Researcher: The target is a bacterial inclusion body protein, possibly one domain of it: MTTQSATSSAADSAAPGVIINIAVDAAYLASQQSGPYAGTGIYMMDNGLVSGCLGEGGAELSSVVNAGFGVAFNVNPIQMLEGNYTVQIAGIELSSGTNIFGNRGFPAPPTAPSPYQWLGTATEQGSCIYQIKIGVQGPDTDMVYFWWDPKLTCVD

The starting minibinder is: NEEEEDKEKLKKFFEFLELLLENLALHIQSKNGERVEIVIKVISLALKYQKKFEKKQKKKKKKKKKKK

Co-folded model of the target and the binder:
Amino acid sequence: MTTQSATSSAADSAAPGVIINIAVDAAYLASQQSGPYAGTGIYMMDNGLVSGCLGEGGAELSSVVNAGFGVAFNVNPIQMLEGNYTVQIAGIELSSGTNIFGNRGFPAPPTAPSPYQWLGTATEQGSCIYQIKIGVQGPDTDMVYFWWDPKLTCVD
Amino acid sequence: NEEEEDKEKLKKFFEFLELLLENLALHIQSKNGERVEIVIKVISLALKYQKKFEKKQKKKKKKKKKKK
């Protein structure tokens, strides 16, 4: 036993500081053209106590996380049981404001097994407007993409 | 197979529903009415499509029974 059995996973075993869940009306969005989110069919939620949910369906969600803590993202179709829809995160990038993720980079798919689809660590205090892009695909269609700019604030 | 796939889908659906209910309780406690409305909307849609799925499963089971 040269190292503790959870050398890098001590941080991995900690719950994220905020979990952002995105519910998608995949049947509706799969029939639309790719483009900036037009205001229908995307619903954002987090497990934070701080108020800050603007825009149609909460698409301008304002989440808060403490420095040193994880930010987790999941996206799911509301039509989970029928229709064989696929919804996935295609990217999360800085749009404006502070790069609160610093040198570790913006949220990305975890390298180890995880209950979260995309995960990052907030390390720098500030207010980040990020762009998130998702792909939505119905059973007989090509994947279409939508993007919008929610907010994350890293506090001490 | 199709039966195992359906069980896995149902498990994921109930995990999702549990998550939605946890978020609902949190936002009611914090008195965040806008978040409450969003979560209720999502729960309502999820249950609508779950009922549609259950009707399909009932039809499949009836067809399999009547073939024997």
């Amino acid at each position: 036993m040269t190292t503790q059995s959870a050398t890098s996973s001590a941080a991995d075993s900690a719950a994220p500081g905020v979990i952002i869940n995105i519910a998608v009306d995949a049947a509706y969005l799969a029939s639309q053209q790719s483009g900036p989110y037009a205001g229908t069919g995307i619903y954002m939620m987090d497990n934070g106590l701080v108020s800050g949910c603007l825009g149609e369906g909460g698409a301008e969600l304002s989440s808060v996380v403490n420095a040193g803590f994880g930010v987790a993202f999941n996206v799911n179709p509301i039509q989970m049981l029928e229709g064989n829809y696929t919804v996935q995160i295609a990217g999360i990038e800085l749009s404006s404001g502070t790069n609160i993720f610093g040198n570790r980079g913006f949220p990305a798919p975890p390298t180890a097994p995880s209950p979260y689809q995309w995960l990052g660590t907030a390390t720098e205090q500030g207010s980040c407007i990020y762009q998130i892009k998702i792909g939505v695909q119905g059973p007989d269609t090509d994947m279409v993409y939508f993007w919008w700019d929610p907010k994350l604030t890293c506090v001490d | 197979n199709e039966e195992e796939e359906d069980k896995e889908k149902l498990k994921k659906f109930f995990e999702f529903l549990e998550l939605l209910l946890e978020n609902l309780a949190l936002h009611i406690q914090s008195k965040n009415g806008e978040r409450v409305e969003i979560v209720i909307k999502v729960i309502s849609l999820a249950l609508k499509y779950q009922k549609k799925f259950e009707k399909k499963q009932k039809k499949k089971k009836k067809k399999k029974k009547k073939k024997k």

Modeller: Every structure and binding effect here is a computer prediction, not a measurement.

Researcher: In the binder, Phe13 rests on target Leu81, Asn23 grazes target Met45, Asp46 and Asn47, and Leu45 lies against target Tyr43 and Ile78. Should F13E+N23L+L45P go into the affinity-maturation round?

Modeller: No; it seems to undermine predicted binding severely, and no reliable pose emerges. Charge replacing a hydrophobic contact and proline within a helix are both plausible causes, but the changes can't be separated.

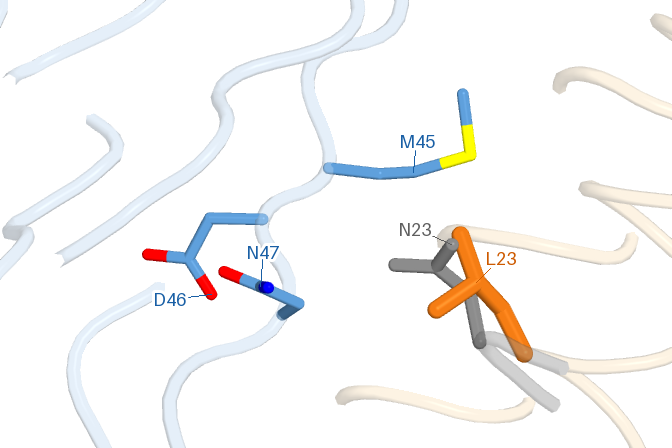
N23L overlaid on the parent pose near target Met45, Asp46 and Asn47, with the old side chain gray, the new one orange and target residues blue. Only one of the repeated predictions is pictured each time, with dashes for its possible hydrogen bonds; some don't hold up in repeat predictions, and the text doesn't count them.

Researcher: Binder Ile38, in the second helix, sits against target Tyr43 and Gly57. Would I38A make the binder better?

Modeller: Probably not; the prediction looks worse. Ala38 touches target Glu56 instead, and binder Val42 loses target Ala23. A methyl group is probably too small to fill this space.

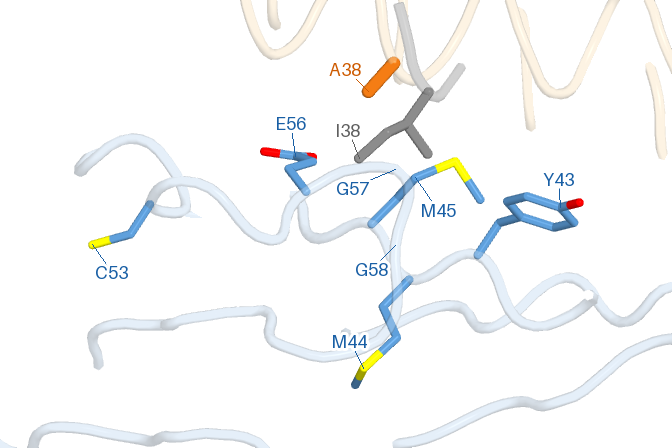
I38A with target Tyr43, Met45, Glu56 and Gly57.

Researcher: Would F16L disrupt binding? Binder Phe16, in the first helix, contacts target Ala23 and Met80.

Modeller: Yes, predicted binding is badly disrupted, with no dependable pose. Leucine is also hydrophobic, so the ring's size and flat shape likely matter.

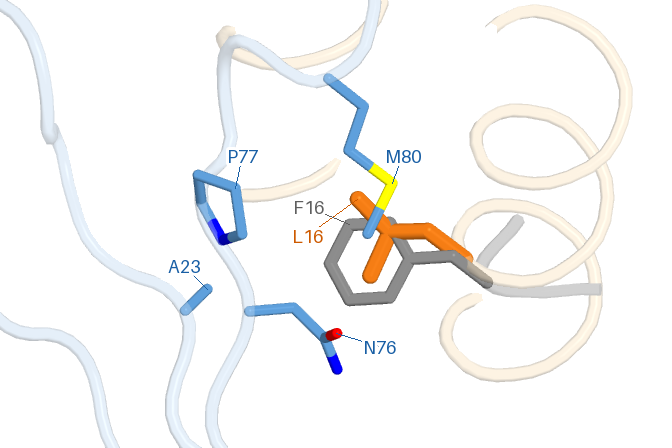
F16L with target Ala23, Asn76 and Met80.

Researcher: Binder Asn32, in the loop between the helices, has no lasting target contact. Should N32I go into maturation?

Modeller: No; modelled binding falls sharply and the pose becomes uncertain. Contacts don't explain this. Asparagine suits tight turns, and a beta-branched residue may distort the one that aligns the helices.

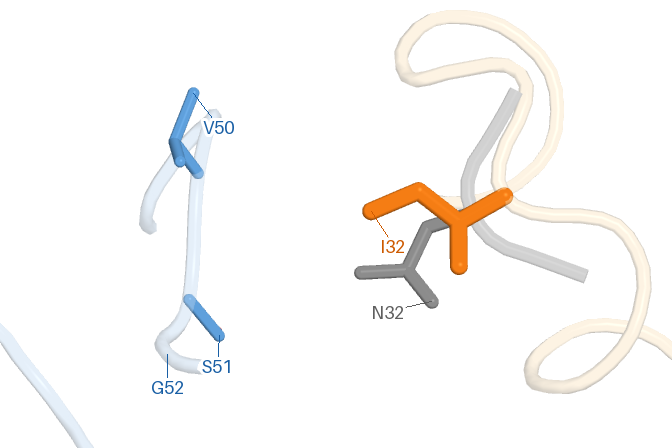
N32I near target Val50, Ser51 and Gly52.

Researcher: Besides Phe13 on target Leu81, the binder has Leu26 on target Asn47 and Leu49. Its Arg35 forms a salt bridge with target Asp46, touches Cys53 and hydrogen-bonds to the Ser62 backbone. Would F13I+L26Q+R35H improve it?

Modeller: Probably not; it looks far worse in the prediction, without a trustworthy pose. The mutant alters hydrophobic and charged contacts together, so no single change can be blamed.

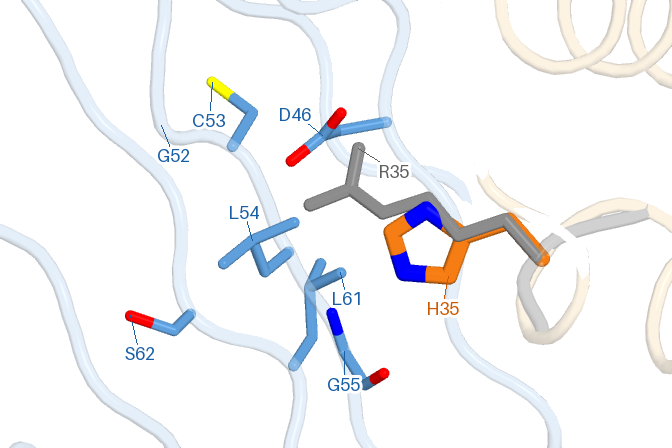
R35H with target Asp46, Cys53 and Ser62.

Researcher: Binder Phe13 and Phe53 both meet target Leu81, and binder Lys52 leans on target Glu82. Would F13N+K52E+F53L disrupt binding?

Modeller: Yes, the computed loss is large, and the binder finds no convincing placement. Removing both rings around target Leu81 could be responsible, as could putting an acid beside Glu82.

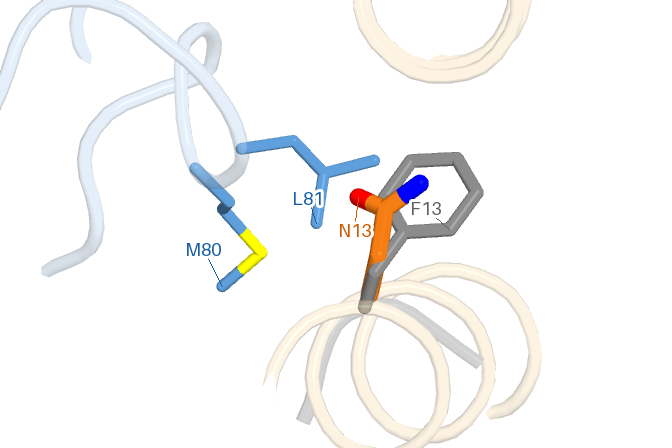
F13N overlaid on the parent pose beside target Met80 and Leu81.

Researcher: Binder Tyr49, in the second helix, lies on target Ile78 and Gln79. Should Y49E go into maturation?

Modeller: Yes; it seems to boost predicted binding greatly, and it joins the parent sequence. Glu49 keeps only the contact with target Gln79, so new contacts don't explain the gain. Glutamate may suit this partly polar spot better than a bulky ring, or stabilize the lysine-rich helix.

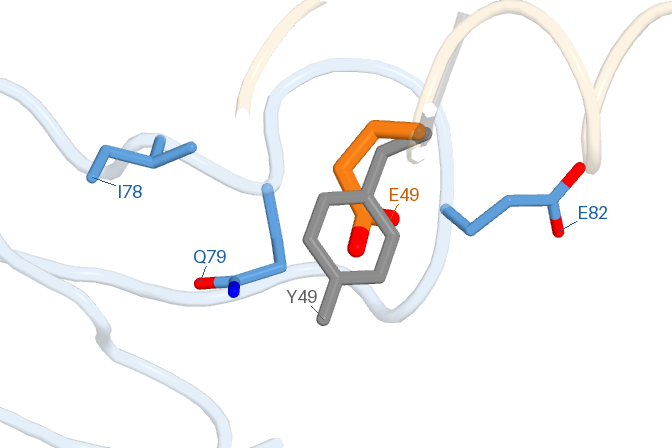
Y49E with target Ile78, Gln79 and Glu82.

Researcher: Binder Ala46 only brushes target Ile78. Would A46M make the binder better?

Modeller: Probably, yes; the prediction improves, and the change is carried forward. Met46 itself only skims target Ile78 and Met80. However, binder Phe16 gains target Asn76, binder Glu49 reaches Ile78, and binder Val42 trades Ile78 for target Met45. The longer side chain may help its neighbours settle.

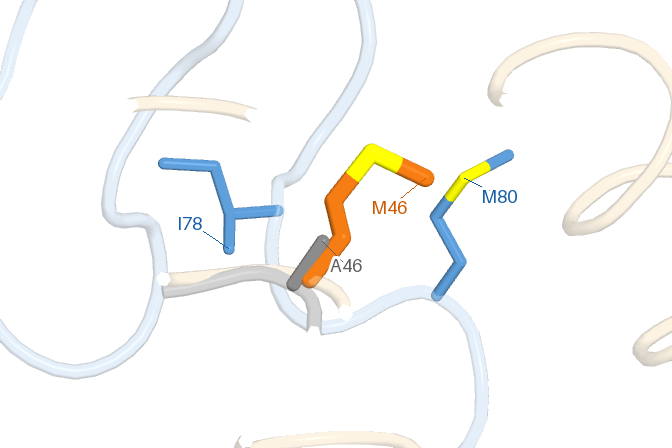
A46M with target Ile78 and Met80.

Researcher: Binder Glu49 now touches target Ile78 and Gln79. Would E49R disrupt binding?

Modeller: Yes, predicted binding suffers heavily. Arg49 keeps target Ile78 but loses Gln79. Binder Lys52 gains contact with target Glu82, while binder Lys56 loses its salt bridge to it. Extra positive charge may unsettle these lysines, so a nearby target acid doesn't guarantee that arginine helps.

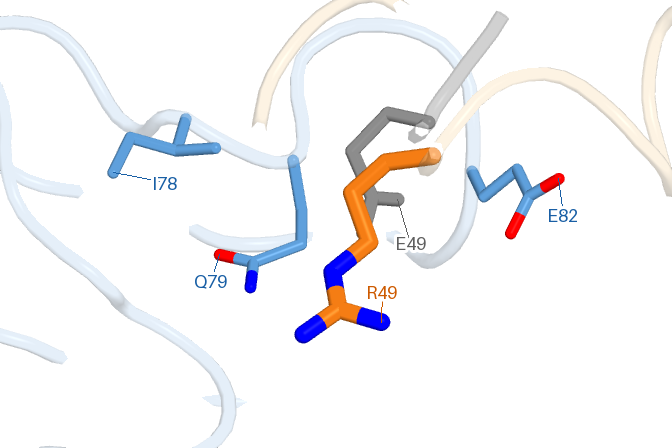
E49R with target Ile78, Gln79 and Glu82.

Researcher: In this parent sequence, binder Asn32 just grazes target Ser51. Should N32S go into maturation?

Modeller: It's optional; predicted binding seems unaffected, and the parent keeps asparagine. Ser32 makes no lasting target contact. Given the isoleucine result, the loop probably needs a small, polar, turn-friendly residue more than a contact.

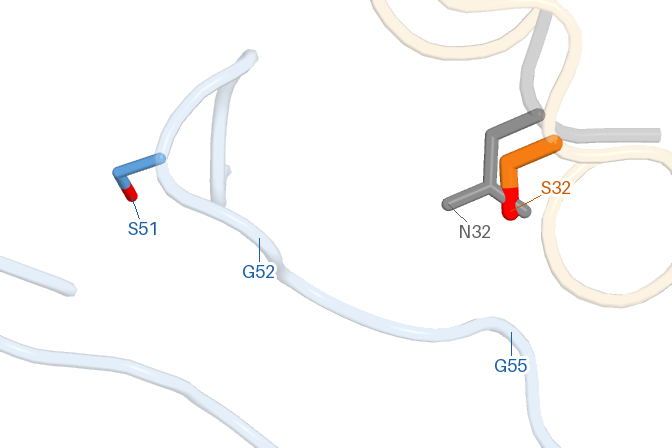
N32S near target Ser51, Gly52 and Gly55.

Researcher: Would L26I make the binder better? Its Leu26 rests on target Asn47 and Leu49.

Modeller: Probably not; the prediction looks unchanged, so leucine stays. Ile26 reaches the same residues, suggesting that this target loop accepts either shape of hydrophobic side chain.

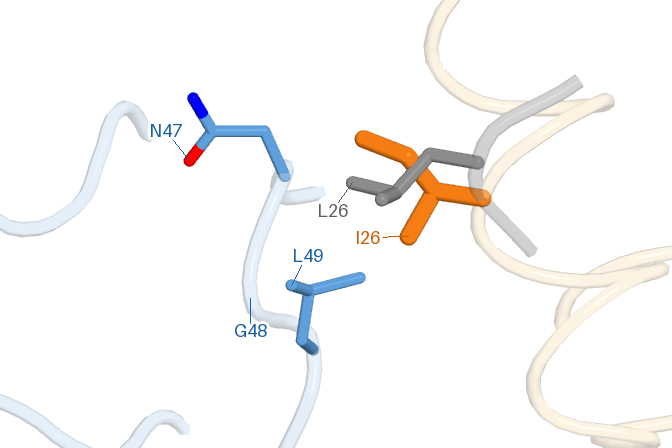
L26I with target Asn47, Gly48 and Leu49.

Researcher: Binder Leu19 contacts target Asn21, binder Val39 contacts target Met45, and binder Met46 skims target Ile78 and Met80. Would L19M+V39T+M46K disrupt binding?

Modeller: Yes, modelled binding weakens drastically. Met19 retains target Asn21, Thr39 nearly loses target Met45, and Lys46 hydrogen-bonds to the target's Ile78 backbone. Binder Glu49 shifts toward target Met80 and Leu81, and binder Leu45 leaves target Tyr43. Polar groups in a hydrophobic region may cost more than the new hydrogen bonds return, though no change is isolated.

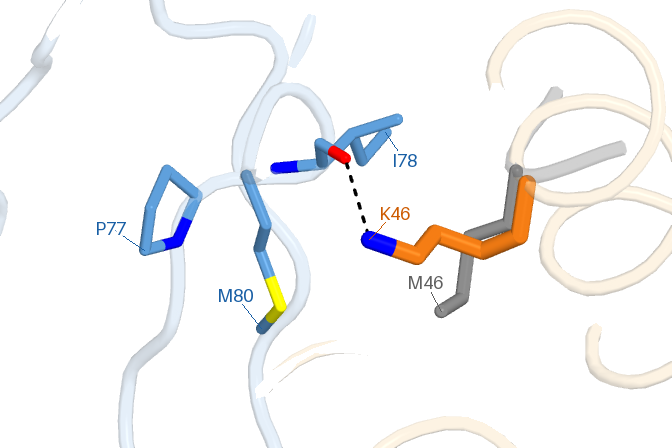
M46K with target Pro77, Ile78 and Met80.

Researcher: Binder Phe13 now covers target Met80 and Leu81, binder Leu45 meets target Tyr43 and Ile78, and binder Phe53 meets target Leu81. Should F13V+L45G+F53N go into maturation?

Modeller: No; it seems to undermine predicted binding profoundly, leaving no credible pose. Each change strips away hydrophobic surface, and glycine can also loosen a helix, so the causes may be shared.

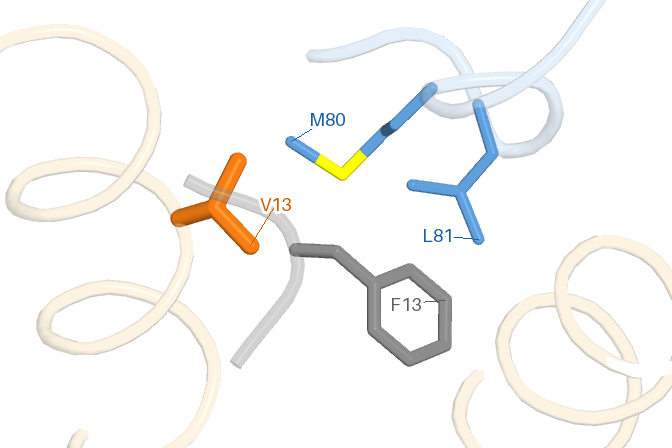
F13V overlaid on the parent pose beside target Met80 and Leu81.

Researcher: Binder Ser30 brushes target Leu49, and binder Gln50 brushes target Leu81. Binder Arg35 pairs with target Asp46, touches Cys53 and hydrogen-bonds to the backbones of Gly48, Val50 and Ser62. Would S30A+R35K+Q50L improve the binder?

Modeller: Probably, yes; predicted binding is better, and all three enter the parent sequence. Ala30 still only brushes target Leu49. Lys35 keeps the salt bridge and the Gly48 bond but drops the rest, while Leu50 settles against target Leu81. That hydrophobic contact and alanine's helix preference could both help, but credit can't be assigned.

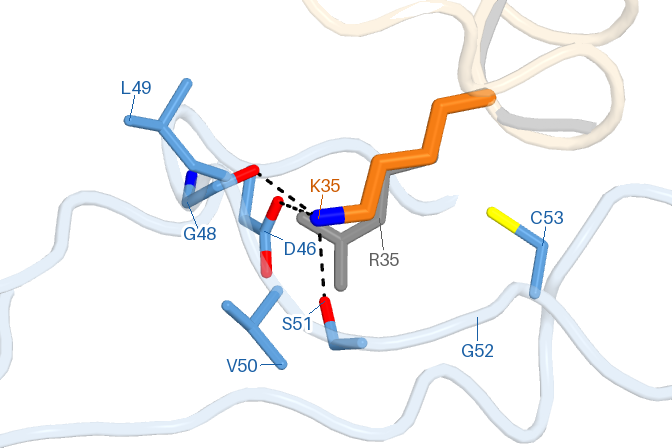
R35K with target Asp46, Gly48, Val50 and Cys53.

Researcher: Binder His27 hydrogen-bonds to the target's Asp46 backbone and leans on Asn47. Would H27F disrupt binding?

Modeller: Yes, predicted binding weakens. Phe27 makes only glancing contact with target Asp46, Gly48 and Leu49, and binder Leu26 loses target Asn47. Phenylalanine's ring can't supply the hydrogen bond, which probably holds this loop against the binder.

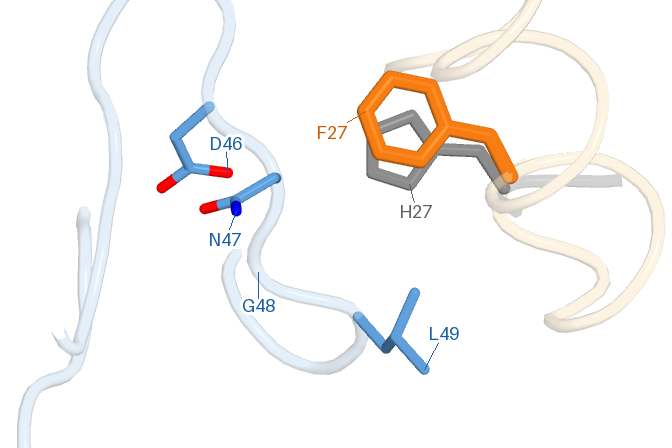
H27F with target Asp46, Asn47, Gly48 and Leu49.

Researcher: Binder Ile38 now sits against target Met45, Gly57 and Gly58. Should I38V go into maturation?

Modeller: It's optional; computed binding is about the same, and isoleucine stays. Val38 contacts target Tyr43, Cys53 and Gly57. Valine apparently keeps enough branched bulk to fill the space, where alanine falls short.

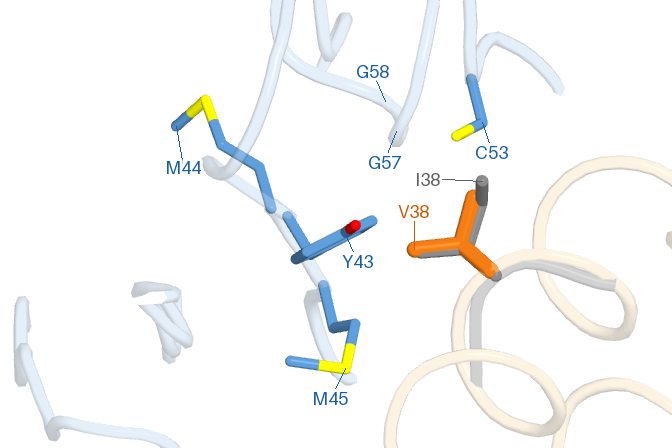
I38V with target Tyr43, Met45, Cys53 and Gly57.

Researcher: Would F13S alone make the binder better? Its Phe13 still covers target Met80 and Leu81.

Modeller: Probably not; the prediction looks much worse. Ser13 touches target Met80 and hydrogen-bonds to its backbone, but loses Leu81. Binder Lys9 also loses Leu81, and binder Phe16 loses Met80, although binder Met46 moves closer. The ring likely anchors this hydrophobic cluster, which fits the losses in every combined mutant that replaces it.

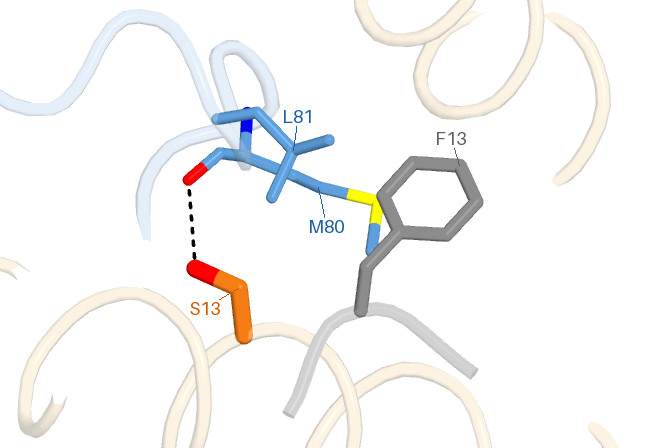
F13S with target Met80 and Leu81.

Researcher: Binder Lys35 has a salt bridge to target Asp46 and a hydrogen bond to the Gly48 backbone. Would K35H disrupt binding?

Modeller: No, predicted binding looks undisturbed, and the parent keeps lysine. His35 lies against target Met45 and Cys53 and hydrogen-bonds to Ser51 and the Asp46 backbone, which binder Asn23 now bonds to as well. These contacts seem to compensate for the salt bridge. That casts suspicion on the other changes in F13I+L26Q+R35H, although its background differs.

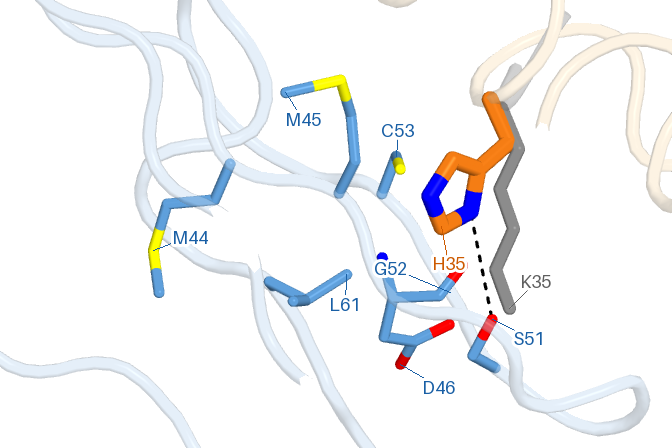
K35H with target Met45, Asp46, Ser51 and Cys53.

Researcher: Which design is best overall?

Modeller: The one carrying S30A+R35K+A46M+Y49E+Q50L, with a confidently modelled interface and far better predicted binding than the start: NEEEEDKEKLKKFFEFLELLLENLALHIQAKNGEKVEIVIKVISLMLKELKKFEKKQKKKKKKKKKKK

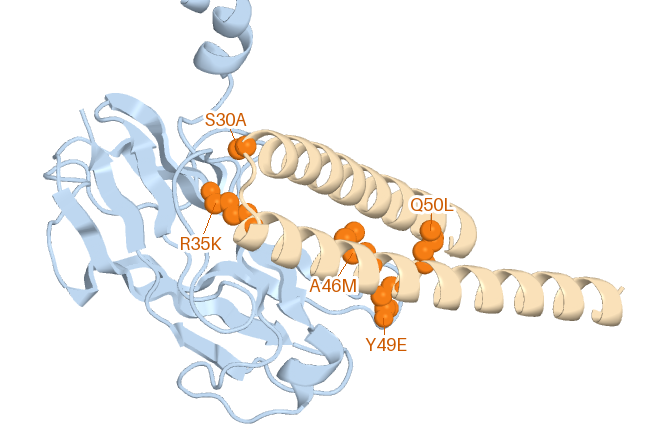
The final complex, with the target pale blue, the binder pale orange and side chains that differ from the start as orange spheres.

Researcher: What does this target want from a binder?

Modeller: The predictions favor hydrophobic cover for target Met80 and Leu81. Phenylalanines at binder positions 13 and 16 have the clearest support, with Leu10, Leu50 and Phe53 also surrounding target Leu81. Across target Tyr43, Met45 and Ile78, the design uses aliphatic side chains at binder positions 20, 38, 39, 42 and 45. Valine suffices at 38, and methionine beats alanine at nearby 46.

At the target loop following Asp46, they favor hydrogen-bonding histidine at binder position 27, lysine or histidine at 35, and leucine or isoleucine at 26. Binder position 49 prefers glutamate to tyrosine or arginine, and the turn at 32 accepts asparagine or serine.

They argue against shrinking the binder's aromatic anchors, cutting position 38 to alanine, placing isoleucine in the turn, or trading hydrophobic cover for a hydrogen bond. Proline or glycine at binder position 45 and polar residues at 39 and 46 also look risky, though that evidence comes only from combined changes.